The target was a leucine-rich repeat protein from Rickettsia.

Target sequence: MIQYLGSNQIGDSEAKELALMLKDNSTLTSLDLSDNKIGETGARDLAASLKDNNSLTELNLSSNNIGDTTLKTINGYLQRNKTIAEKKSRKLKCRG

Starting binder sequence: SKAEQAMRNLLERRFKRFERTRTRDAAEFVKNLAEFAEKQDYTPEMIRLVRRFKKKVEEFLAQ

Predicted starting complex, target first:
């Protein structure tokens, strides 16, 4: 499932709410938050949720106000989740 | 749940913004969020709220 929320003036408070939603969600695989007002605080909340979310493989945070270190942490979790998705795809093919 | 409450808070805030501003951009945001929320395993009360907000913004967008 893909969600497009770019260019909506989303700030850190709303990014926190989206982060809480992501923590329990297993259906969303792609989320576009580009061109918003997400700062370091909101980005760290998103990263914390991605620690527990194993389903999201794409998160677009371009054109926000986020430092490179936090983005690298987020991208690490996304890559972990892509690897999980690839292993599930290979296992499903072998079974069937 | 915390995820359901967070989604409710966001949706209510953005619907209130739509009511205040009456812009197509505000309505489109609410519509997109409501369409996602409607497909989740949320309580029936939450689903009714989501559908009510979706209906109102869709009526606006149809004008």
């Amino acid at each position: 499932m893909i969600q497009y929320l770019g260019s909506n003036q989303i700030g850190d408070s709303e990014a926190k709410e989206l982060a809480l939603m992501l923590k329990d969600n297993s259906t969303l695989t792609s989320l576009d938050l580009s061109d918003n007002k997400i700062g370091e605080t909101g980005a760290r909340d998103l990263a914390a949720s991605l620690k527990d979310n194993n389903s999201l493989t794409e998160l677009n945070l371009s054109s926000n106000n986020i430092g490179d270190t936090t983005l690298k942490t987020i991208n690490g979790y996304l890559q972990r989740n892509k690897t999980i998705a690839e292993k599930k795809s290979r296992k499903l093919k072998c079974r069937g | 749940s915390k995820a359901e409450q967070a989604m409710r808070n966001l949706l209510e805030r953005r619907f209130k913004r739509f009511e205040r501003t009456r812009t197509r951009d505000a309505a489109e945001f609410v519509k997109n969020l409501a369409e996602f929320a409607e497909k989740q395993d949320y309580t029936p009360e939450m689903i009714r709220l989501v559908r009510r907000f979706k209906k109102k913004v869709e009526e606006f967008l149809a004008q």

All structures and binding outcomes described here were predicted by computation, and none was measured.

The first mutant changed Y to W at binder position 42, a probable impairment of binding. From its loop, Y42 had only grazed the target's M21, and the larger tryptophan found no stable contact. The binder's Q40 also lost its hydrogen bond to target T27, so the extra bulk may have unsettled the loop. The starting design remained the parent, the best design so far and the base for further mutations.

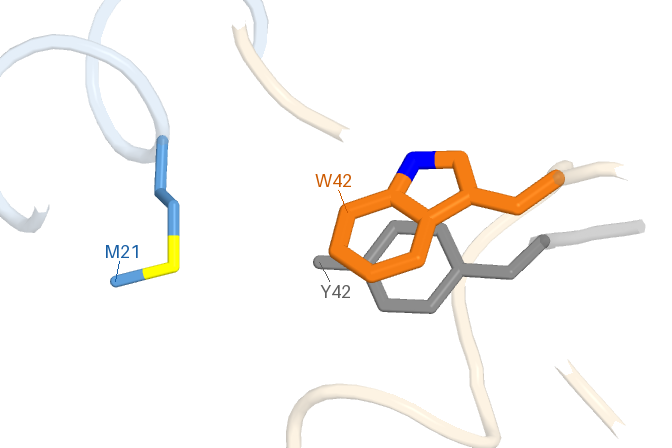
Y to W at position 42 near target M21, with the old side chain in gray, the new one in orange and target residues in blue. In every panel, a dashed line is a polar contact in that particular model; the discussion ignores those that don't recur across predictions.

In the mutant combining N to Y at position 9, L to W at 33 and Y to N at 42, predicted recognition of the target was far poorer than in the parent. The original residues had lightly touched target E17, Q3 and M21, respectively. The mutant could not be placed on the target with confidence, leaving no contacts to explain the drop.

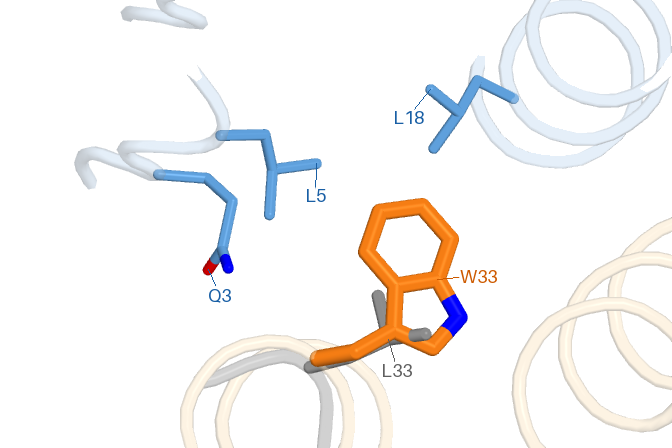
L to W at position 33, overlaid on the parent's pose, with target Q3, L5 and L18.

D to V at position 25, F to V at 29 and F to L at 36 together seemed to diminish predicted affinity sharply. All lay in the binder's second helix. F29 had covered target L5, N8 and I10, whereas valine reached only N8. L36 kept target Q3, M21 and L28 but lost M1, and V25 made only glancing contact. Shrinking both aromatic rings plausibly left hydrophobic surface uncovered, though no single mutation could be blamed.

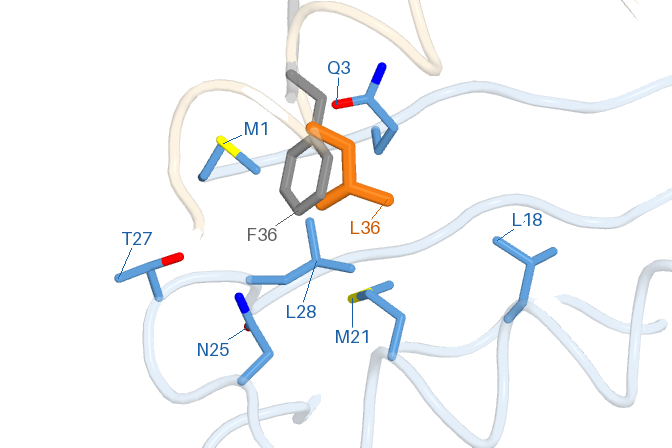
F to L at position 36, with target M1, Q3, L18, M21, N25, T27 and L28.

For D to K at position 25, the prediction in a word was "better". The aspartate had just brushed target N8, while the lysine hydrogen-bonded to the backbone of target S7. A long side chain ending in a positive donor can reach a loop's carbonyl oxygens, which probably suited this spot better than a short acid did. This mutant became the parent.

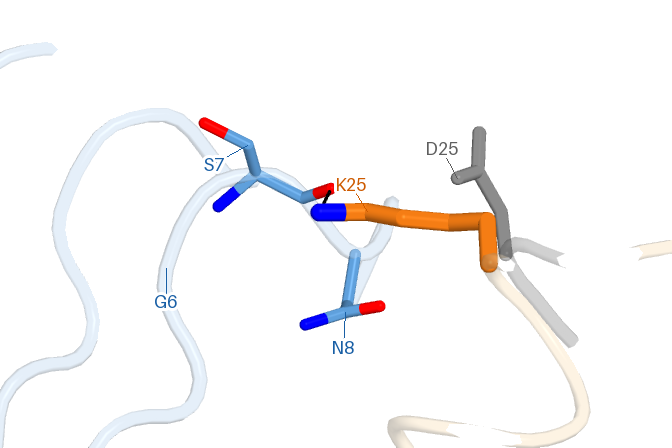
D to K at position 25, with target G6, S7 and N8.

With K to L at position 2, A to L at 6 and L to I at 33, binding was expected to fall far below the parent's. Binder A6 had rested against target E17 and L20, while K2 and L33 had only skimmed target L20 and Q3. No reliable complex emerged, so the three effects could not be separated.

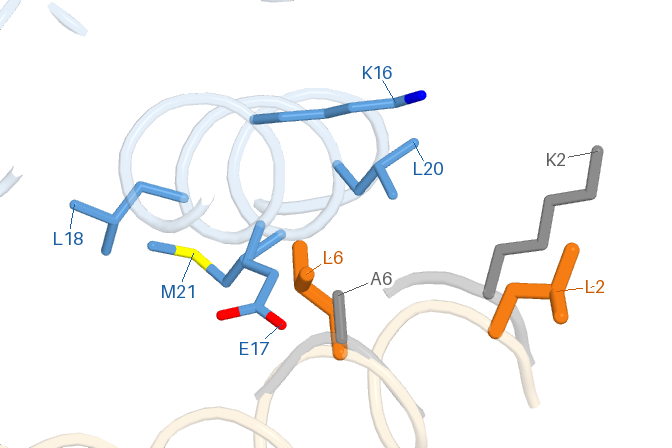
A to L at position 6 and K to L at 2, overlaid on the parent's pose, with target K16, E17, L18, L20 and M21.

A to L at position 6, taken alone, was a probable severe impairment. Leucine still met target L20 but lost E17, and the distant bond between binder Q40 and target T27 disappeared. The binder's first helix apparently lay too close to the target's helix here to admit a larger side chain. This mutation could have been enough to account for the preceding result.

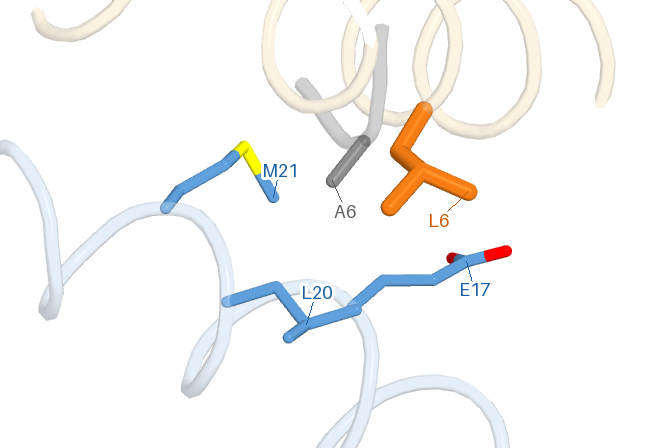
A to L at position 6, with target E17, L20 and M21.

In the mutant with L to A at position 10, modelled recognition was much weaker than in the parent. The leucine had nestled among E14, E17 and L18 of the target's helix, and without it no dependable pose was found. It likely served as an anchor, filling a space that a methyl group could not.

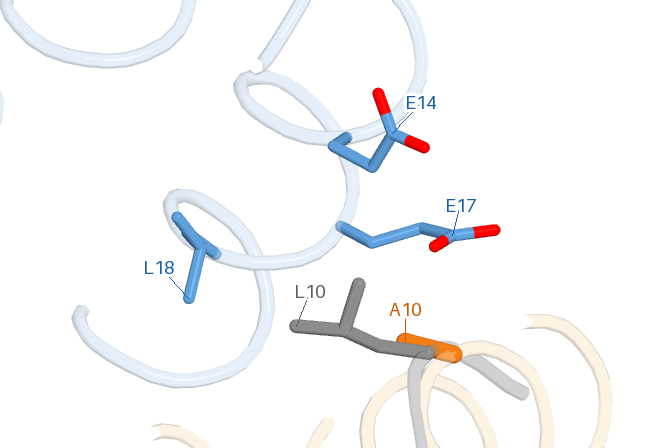
L to A at position 10, with target E14, E17 and L18.

R to Q at position 14 appeared to cut predicted affinity steeply. The arginine had formed a salt bridge with target E14 and a hydrogen bond to the backbone of target N8. Glutamine, shorter and neutral, merely grazed E14. Binder R13 also traded its salt bridge with target E17 for a hydrogen bond to target S13. Both the reach and the charge of R14 seemed to matter.

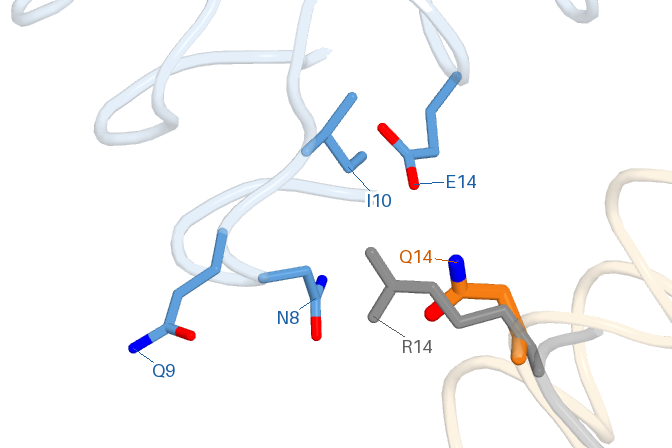
R to Q at position 14, with target N8, Q9, I10 and E14.

The one-word forecast for K to Y at position 25 was "worse". Tyrosine kept the bond to the backbone of target S7, added one to that of N8 and leaned on N8. Elsewhere, binder R13 lost its salt bridge with target E17, while binder R17 gained one with target E14. The contacts did not readily explain the decline, but they suggested that lysine offered more than a hydrogen bond, perhaps its charge. The parent kept K25.

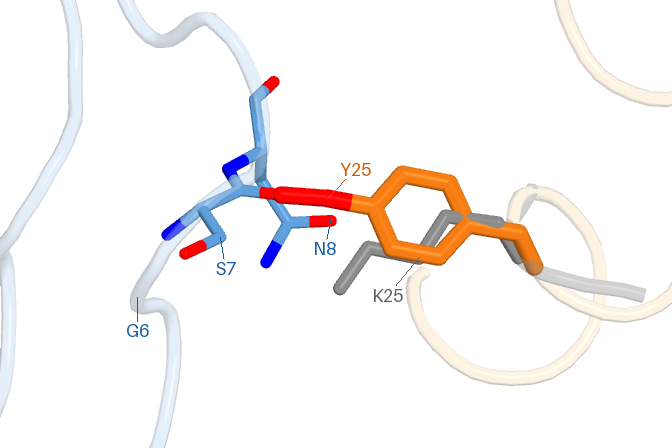
K to Y at position 25, with target G6, S7 and N8.

Once R to N at position 14, R to Q at 17 and K to D at 25 were combined, binding was expected to drop greatly. Binder N14 scarcely reached target E14, Q17 lost the arginine's light touch on target N8 and Q9, and D25 gave up the bond to target S7. Removing so much positive charge probably suited this partly acidic face poorly, in line with the single mutants at 14 and 25.

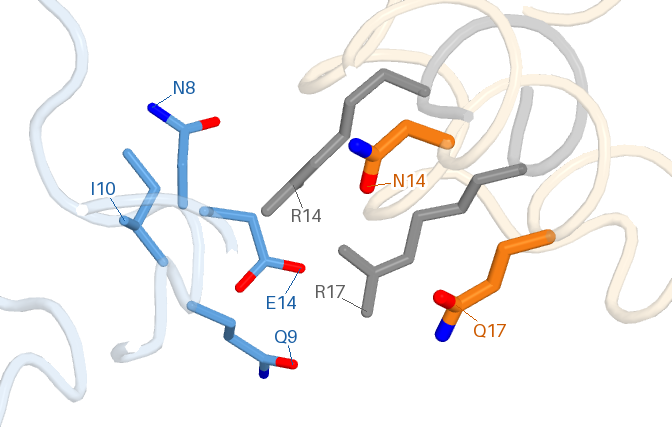
R to N at position 14 and R to Q at 17, with target N8, Q9, I10 and E14.

K to V at position 2 with T to R at 21 was a probable improvement. Valine settled against target L20, which lysine had hardly touched, and R21 brushed target Q9, where threonine had made no lasting contact. Binder N9 and R13 came to lie against target E17 and E14, respectively, although R13 lost its salt bridge to E17. Better coverage of L20 may have helped, but neither mutation was tested alone. Both passed into the new parent.

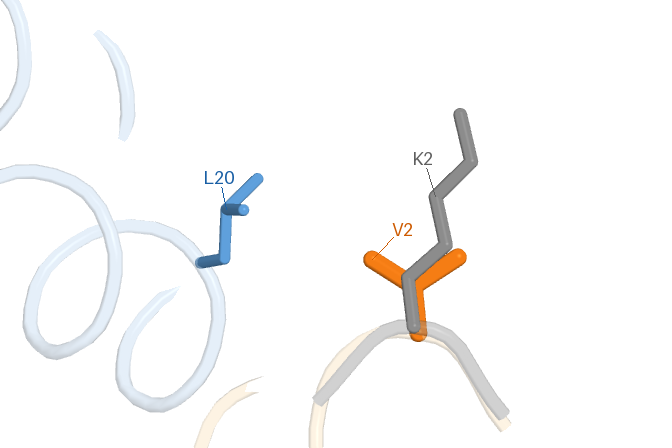
K to V at position 2, with target L20.

In the mutant with A to K at position 6, computed recognition was far below the parent's. Lysine still contacted target E17 and L20 but formed no salt bridge with the glutamate. Binder R13 regained its bridge to E17, yet the newly acquired packing by V2, N9 and R13 was lost. As with leucine, a larger residue seemed to disturb the seating of the helix.

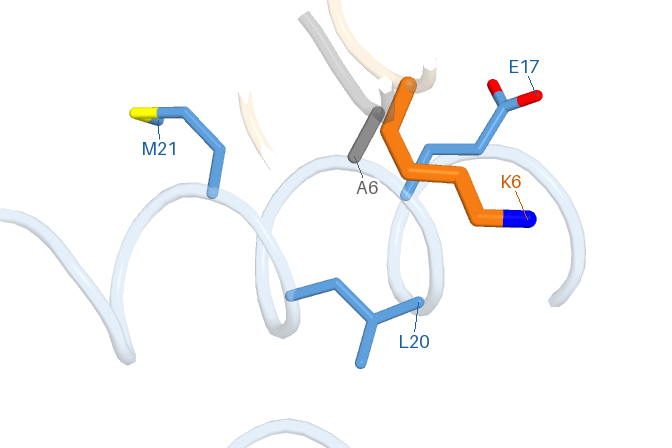
A to K at position 6, with target E17, L20 and M21.

R to I at position 13 with R to P at 14 seemed to reduce predicted affinity drastically. The binder adopted a different pose, in which I13 left target S13 and E14 for L5, N8 and I10, and P14 made no stable contact. Proline could supply neither arginine's salt bridge nor its hydrogen bond, and in mid-helix it may also have distorted the backbone.

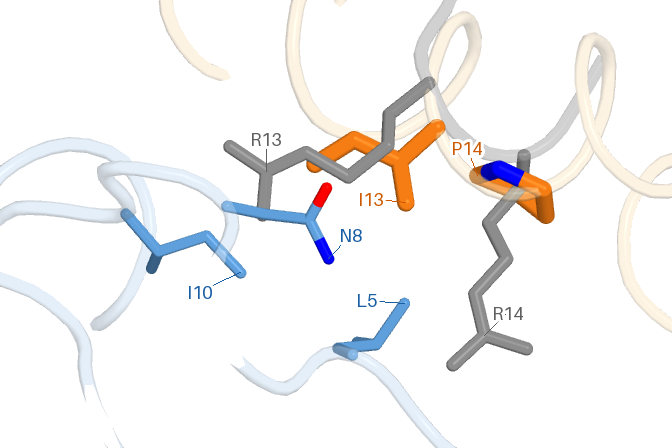
R to I at position 13 and R to P at 14, with the parent overlaid on the new pose, near target L5, N8 and I10.

A to M at position 3, R to Y at 13 and L to M at 33 could be summed up as "much worse" in the prediction. In the parent, A3 had sat against target M21, R13 had engaged S13 and E14, and L33 had been at the fringe near Q3. The mutant's placement was too uncertain to show which change mattered.

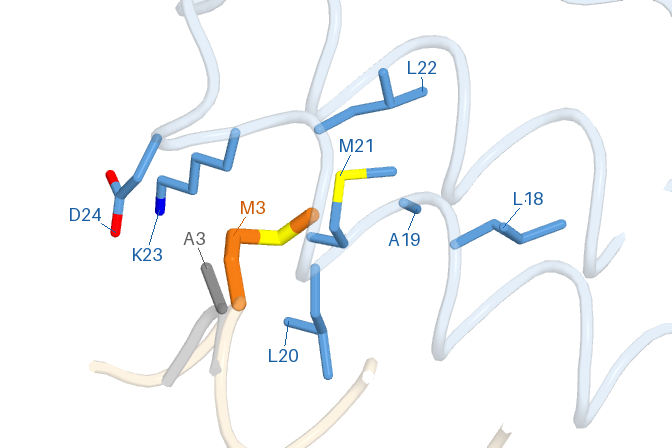
A to M at position 3, overlaid on the parent's pose, with target residues L18 through D24.

With V to E at position 2, A to P at 3 and F to I at 36, binding was expected to rise above the parent's. Binder E2 kept the contact with target L20, so that position did not require a hydrophobic residue. P3 lay against target L20 and D24, where alanine had met M21, and proline is generally well tolerated in a helix's first turn. I36 held target Q3, M21 and L28 while releasing M1, much as leucine had, which suggested that the earlier drop owed more to other changes, such as the loss of F29. Binder R13 also recovered its salt bridge with target E17. The credit could not be divided, and all three mutations were carried forward.

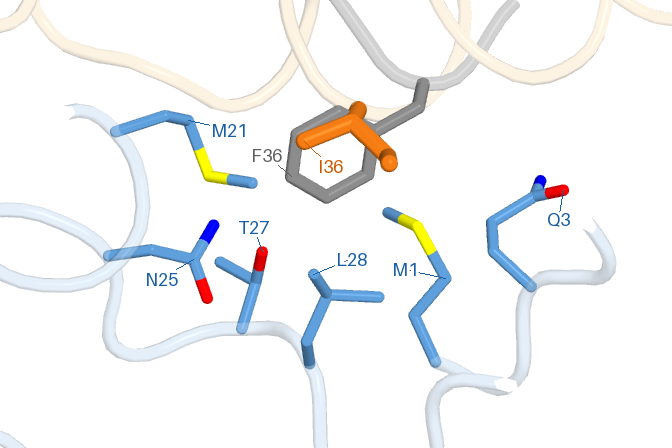
F to I at position 36, with target M1, Q3, M21, N25, T27 and L28.

K to R at position 25 was probably a wash. In this parent, the lysine bonded to the backbone of target G6 and rested on S7, whereas arginine bonded to the backbone of S7. Either long, positive side chain appeared to serve this loop, and lysine was retained.

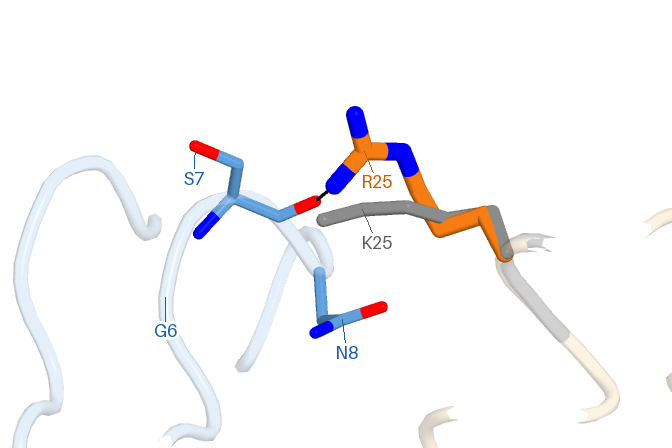
K to R at position 25, with target G6, S7 and N8.

In the mutant with F to Y at position 29 and N to I at 32, predicted recognition was far poorer. Y29 covered the same target L5, N8 and I10 as phenylalanine. I32 touched target Q3 and L5 but could not make asparagine's hydrogen bond to the backbone of target Y4. Binder K25 also lost its bond to target G6, R13 its salt bridge to E14, and P3 its contact with L20. The missing polar bonds or a hydroxyl in a greasy patch could each have been responsible.

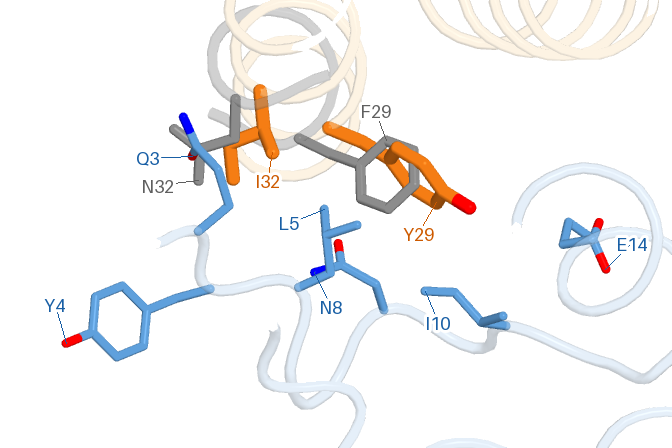
F to Y at position 29 and N to I at 32, with target Q3, Y4, L5, N8, I10 and E14.

L to E at position 10 with R to L at 14 seemed to weaken predicted affinity greatly, and no trustworthy pose remained. The pair put an acid where leucine had fitted between target E14, E17 and L18, and removed the arginine that had paired with E14. Charge repulsion and the loss of both anchors were likely causes.

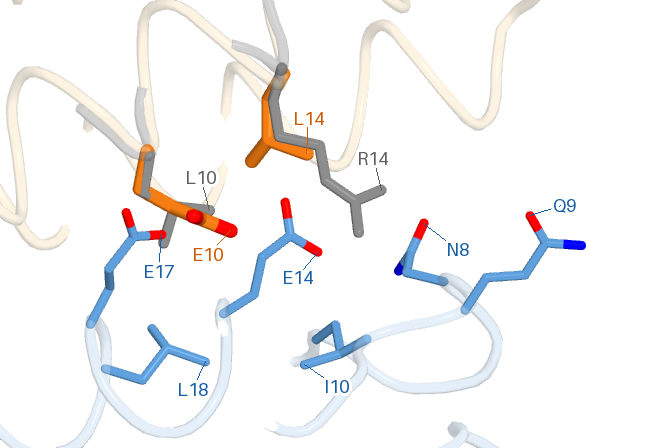
L to E at position 10 and R to L at 14, overlaid on the parent's pose, with target N8, Q9, I10, E14, E17 and L18.

The best design overall carried E2, P3, R21, K25 and I36 in place of the starting residues. It had a confidently modelled interface and was predicted to bind far better than the starting design.

Final binder sequence: SEPEQAMRNLLERRFKRFERRRTRKAAEFVKNLAEIAEKQDYTPEMIRLVRRFKKKVEEFLAQ

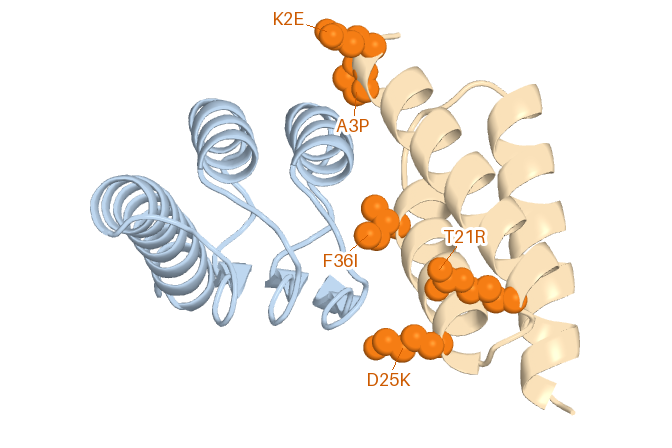
The whole final complex, with the target in pale blue, the binder in pale orange and the side chains that differ from the start as orange spheres.

Along the binder's first helix, the predictions favored a small alanine at 6 against target E17 and L20, a leucine at 10 reaching target L18, and an arginine at 14 linking target E14 to the backbone of N8. Single mutations supported each of these. Binder R13 added salt bridges to the target's glutamates, M7 covered target M21, and E2 and P3 met target L20, though their separate contributions were unknown.

Along the second helix, the predictions favored lysine or arginine at 25, facing the backbone of the target's G6–S7 loop. With less certainty, they favored phenylalanine at 29 over target L5 and I10, asparagine at 32 bonding to the backbone of target Y4, and a hydrophobic residue such as isoleucine at 36 against target M21 and L28. Binder E35, K39 and Q40 completed that edge, at target Q3, M1 and N25, respectively.

The changes to avoid, according to the predictions, were enlarging position 6, trimming the leucine at 10, removing the positive charge at 14 or 25, and placing tryptophan at 42. Additional contacts alone did not guarantee a better predicted binder, and the favored designs kept these anchors while changing the residues around them.